# Side-chain swaps in a minibinder against COG8

The binder covers a helical surface of Caenorhabditis conserved oligomeric Golgi complex subunit 8 (COG8), where exposed hydrophobic side chains lie among charged ones. It has 65 residues, arranged as two helices joined by a loop. All structures and effects described here come from computation, and none from experiment.

Target sequence: MDSDLNFQSRDDIRNMGLEEMRRQKILLASELKAIDAQISDLAFNNYGTYADAGRATHDCSKTFGEMRDKTVNLSDQAEELTTAFQEFRAKAKKISDEQELVRKALDNSNPLWELLTLPSRMNICVRAGYYDLAYTLTNYGMQLQQQTQLYKNPLIKKVADHLVEARAYLLEELFNNQSTENCCSST

Starting binder: SKNMRVLMKMKKIVKKIASLLDRIDITLDEIEAGSTDESLDELEEKLEEIKEIIAEIEEELAKLS

Each round alters binder residues in the baseline, the best design up to that point.

## Round 1: A18S

A18, in helix 1, only grazes target L32. The swap is predicted to be neutral and is not kept. Serine grazes the same leucine, so this marginal site appears to accept either small side chain.

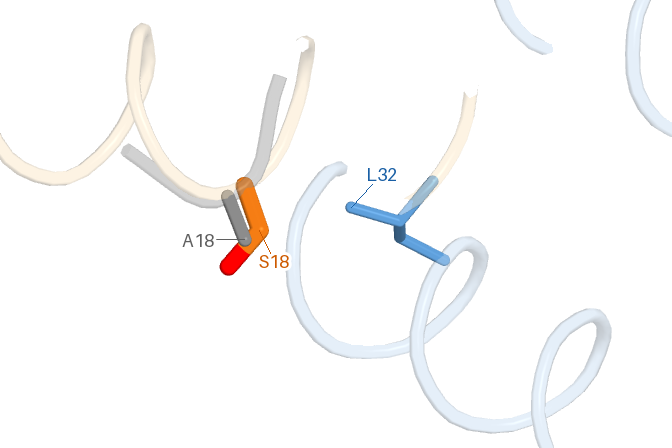
A18S beside target L32, with the old side chain in gray, the new one in orange and target residues in blue. In every panel, a dashed line is a polar contact in that particular model; the text counts only contacts that most of the models share.

## Round 2: L40F

L40, in helix 2, rests against target R89. Phenylalanine is predicted to be tolerated, and the baseline stands. The ring reaches target R10, F85 and F88 as well as R89, but binder I57 loses target T71, which may offset the wider contact.

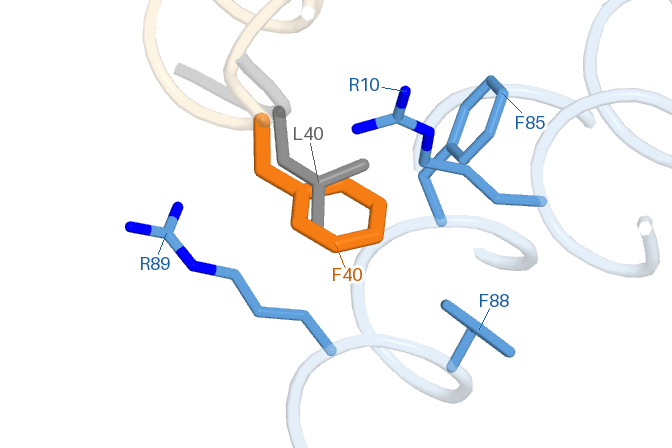
L40F with target R10, F85, F88 and R89.

## Round 3: A18M and I54V

A18 lies at the edge of target L32, while I54 in helix 2 sits against target L74 and S75. The pair underperforms in silico and is dropped. M18 meets target L32 and K33, V54 keeps the isoleucine's partners, and binder M10 loses target I39. Extra bulk at 18 or a looser fit at 54 could be responsible, but the two are not separated.

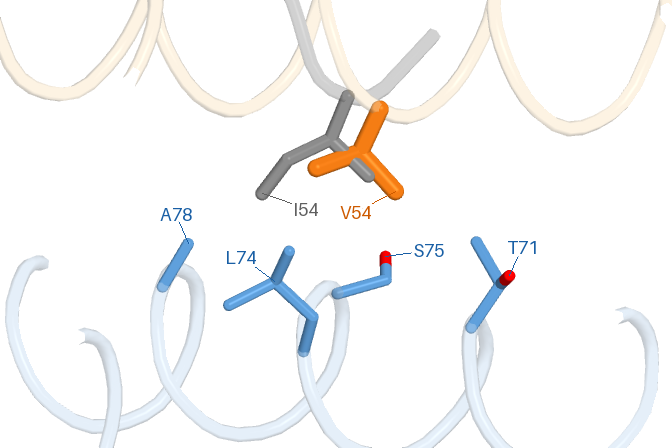
I54V with target T71, L74, S75 and A78.

## Round 4: D41E

D41, in helix 2, forms a salt bridge with target R89. The predicted effect is neutral, so aspartate stays. Glutamate makes the same bridge, probably because the flexible arginine accommodates either length of acid.

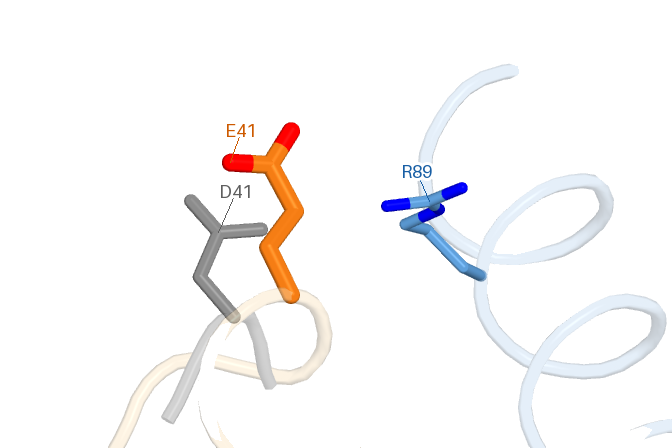
D41E with target R89.

## Round 5: I17P

I17, within helix 1, lies against target L32 and M67. This swap is predicted to be severely damaging and is discarded. The variant cannot be placed reliably on the target. Proline lacks the backbone NH needed for helical hydrogen bonding, so it probably distorts the helix while also removing hydrophobic contact.

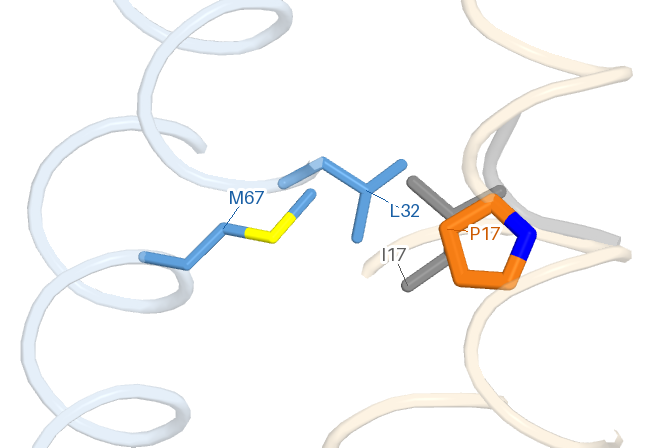
I17P with target L32 and M67.

## Round 6: M4E

M4, near the start of helix 1, has no consistent partner on the target. The variant outperforms the baseline in silico and replaces it. E4 has no consistent partner either, and binder I50 loses target M21, so the contacts do not explain the gain. An acid may simply suit the N-terminal end of this lysine-rich helix.

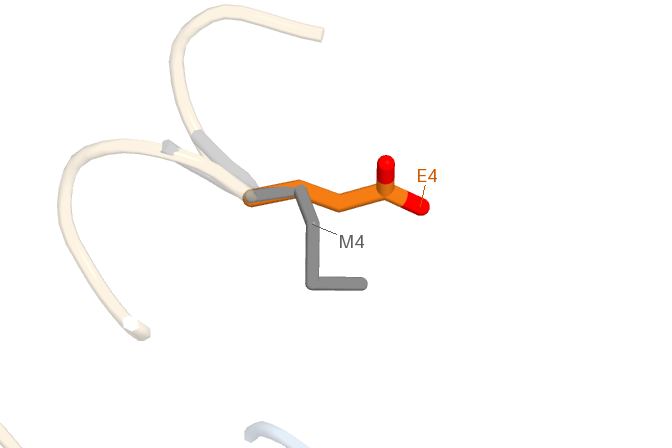
M4E, with no target residue near enough to draw.

## Round 7: S35P and L61E

Loop residue S35 touches target I13. L61, late in helix 2, lies against target F64, M67 and R68, with a backbone hydrogen bond to R68. Together the swaps are predicted to be beneficial, and both join E4 in the baseline.

P35 still touches target I13, while E61 rests on target M67 and T71 and hydrogen-bonds to T71. Helix 1 also resettles: binder L7 gains target I39 and A43, M10 trades target C60 and F64 for M67, and V14 loses target F64. A stiffer loop or the new hydrogen bond could help, but neither swap is tested alone.

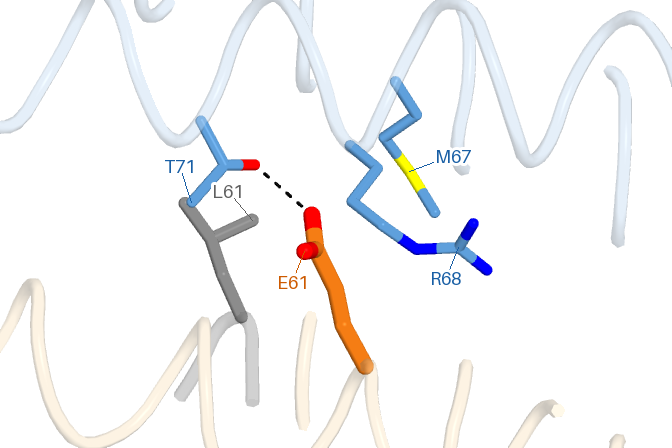
L61E with target M67, R68 and T71, the old binder laid onto the new pose.

## Round 8: I53V and E58M

Both positions are in helix 2, where I53 makes no lasting target contact and E58 leans on target T71. The pair is predicted to be tolerated but is not adopted. V53 stays off the interface, and M58 only brushes target T71, V72 and S75, apparently too lightly for its hydrophobicity to count.

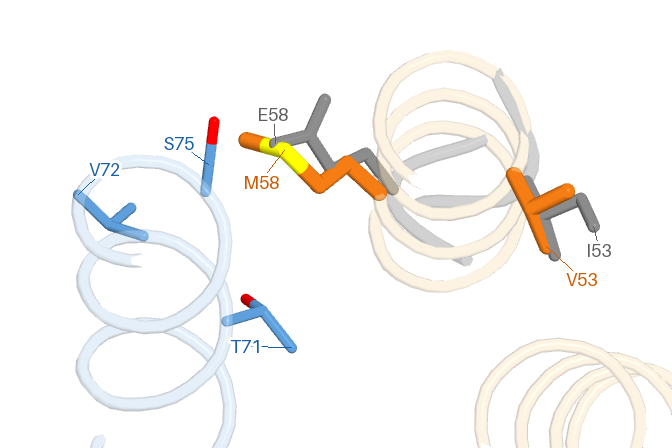
E58M and I53V with target T71, V72 and S75.

## Round 9: A18S

In the current baseline, A18 still just reaches target L32. Serine is again predicted to be neutral and is left out. Its contact is equally faint, and the added hydroxyl seems to offer nothing here.

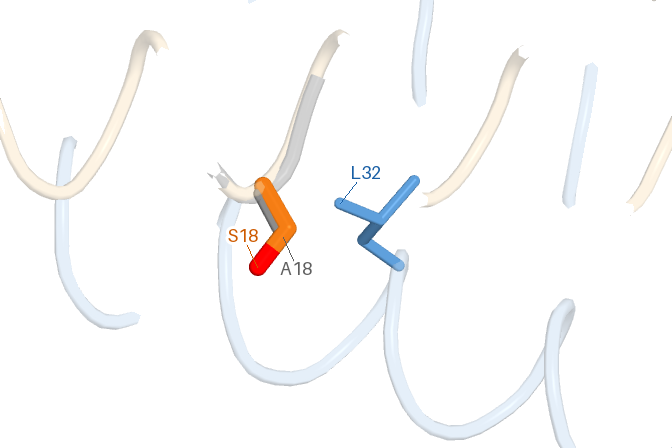
A18S with target L32.

## Round 10: K11Y and G34L

K11, in helix 1, lies along target D36 and I39, forms a salt bridge with D36, and hydrogen-bonds to target S40 and the D36 backbone. Loop residue G34 skims target I13. The combination underperforms by a wide margin in silico and is rejected.

No dependable binding mode emerges. Tyrosine cannot supply the lysine's charge, and leucine may resist a loop conformation open to glycine. Either or both could account for the loss.

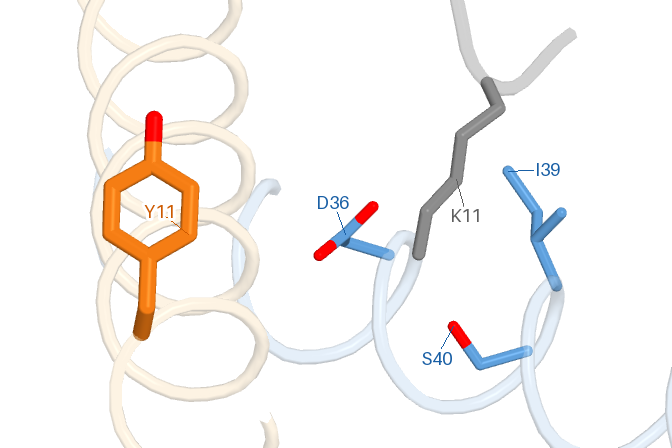
K11Y with target D36, I39 and S40, the variant laid onto the earlier design's pose.

## Round 11: R5K and I53V

Neither R5 in helix 1 nor I53 in helix 2 engages the target consistently. Their joint effect is predicted to be neutral, leaving the baseline unchanged. The replacements also stay clear of the target, as might be expected of conservative swaps outside the interface.

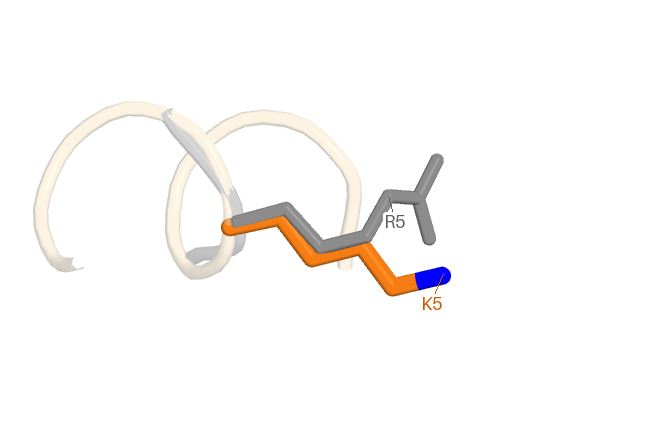
R5K, with no target residue close enough to show.

## Round 12: I31V and E61L

I31, late in helix 1, contacts target F88, and E61 contacts target M67 and T71, hydrogen-bonding to the latter. The swaps are predicted to be tolerated, and neither is retained. V31 still reaches F88, while L61 meets M67, R68 and T71 without the hydrogen bond. That bond therefore looks dispensable, which hints that P35 contributes in round 7, although the accompanying I31V leaves this uncertain.

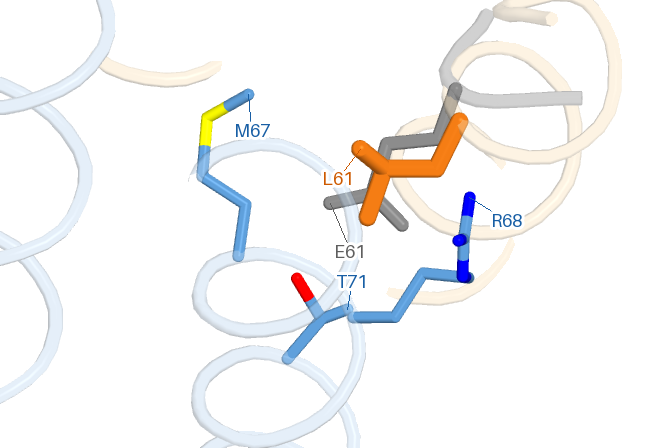
E61L with target M67, R68 and T71.

## Round 13: E58M

E58, which rests on target T71, is now replaced on its own. The predicted result is neutral, and glutamate remains. Methionine makes only glancing contact with target T71 and V72, again suggesting little to gain from a hydrophobic group here.

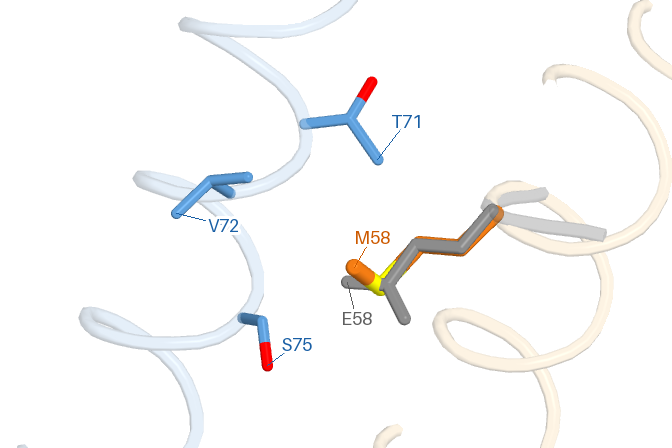
E58M with target T71, V72 and S75.

## Round 14: D25N

Binder D25, in helix 1, lies against target K25 and forms a salt bridge with it. Asparagine is predicted to be strongly deleterious and is not kept. The modelled complex has no trustworthy arrangement. Because the swap preserves size but removes charge, the salt bridge is probably a key anchor.

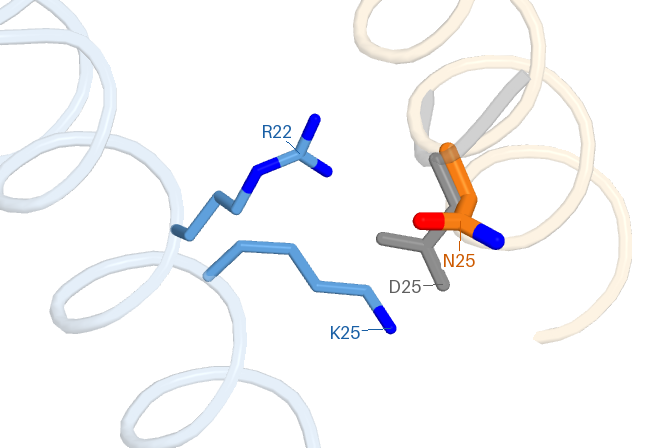
D25N with target R22 and K25, the variant laid onto the earlier design's pose.

## Round 15: A33D

A33, at the end of helix 1, has no regular contact with the target. Aspartate is predicted to be tolerated without displacing the baseline. It forms a salt bridge with target R10, but an exposed pair at the rim may gain little over contact with water.

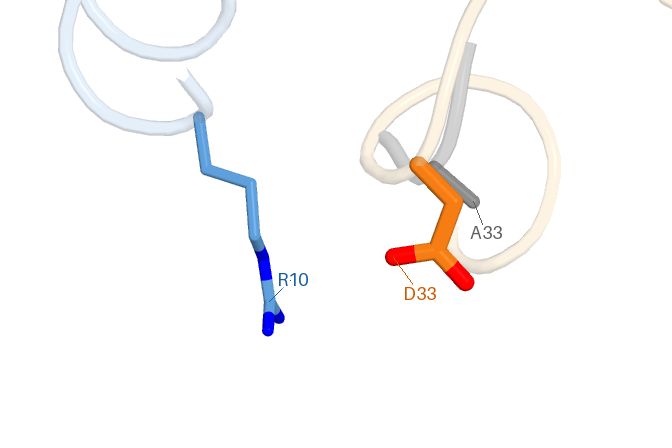
A33D with target R10.

## Round 16: L21E

Binder L21, midway along helix 1, nestles against target K25, L28 and A29. The swap is predicted to be highly damaging and is discarded. The variant's position on the target is unresolved. Despite the nearby lysine, this site is largely nonpolar, and burying a carboxylate there is likely to be costly.

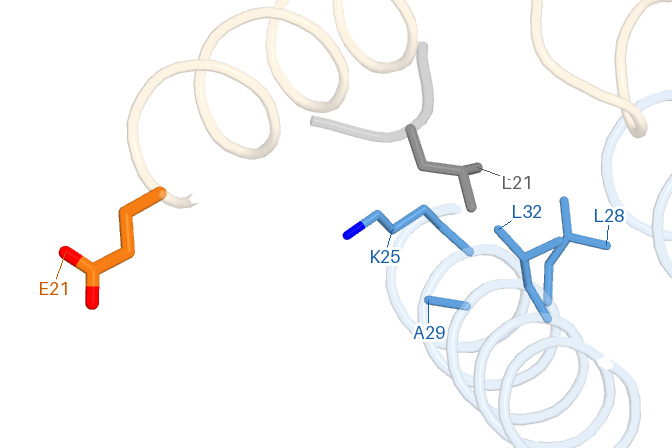
L21E with target K25, L28, A29 and L32, the variant laid onto the earlier design's pose.

## The design carrying M4E, S35P and L61E

The best design overall is the baseline from round 7. It far outperforms the starting binder in silico, and its interface is predicted with confidence.

Final binder: SKNERVLMKMKKIVKKIASLLDRIDITLDEIEAGPTDESLDELEEKLEEIKEIIAEIEEEEAKLS

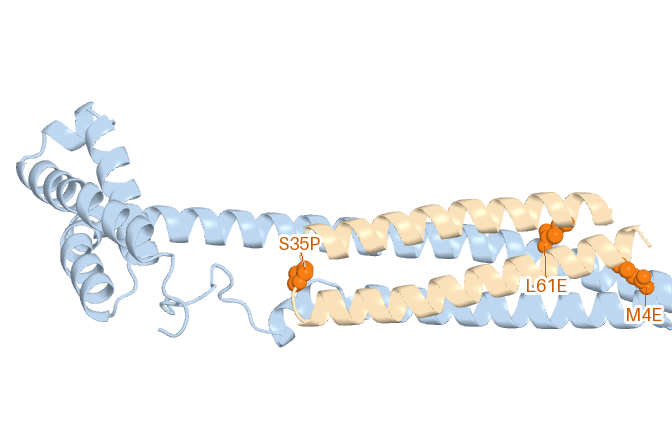
The whole final complex, with the target in pale blue, the binder in pale orange and side chains that differ from the start as orange spheres.

## What the target wants from a binder

The predictions favor a hydrophobic stripe along each binder helix. On helix 1, L7, M10, V14, I17, L21 and L28 cover the target from L42 and I39, past L32, to L18. On helix 2, L40, L43 and L47 gather around target F85, while I54, I57 and L64 meet target L74, T71 and F64, respectively. Among these, the evidence is clearest for a nonpolar residue at 21 and a helix-compatible one at 17; most others are not varied.

The models also favor complementary charges beside these stripes, above all an acid at binder position 25 facing target K25. Binder D29 and E32 pair with target R22, D41 and E44 with target R89, and K51 with target E79, and either acid serves at 41. K11, paired with target D36, is best retained along with G34, since replacing both is predicted to be very damaging.

The predicted gains come from E4 and from P35 with E61, whereas extra contacts at 33 or 40 bring no advantage. The changes to avoid are proline at 17, an acid at 21, loss of charge at 25, and A18M combined with I54V.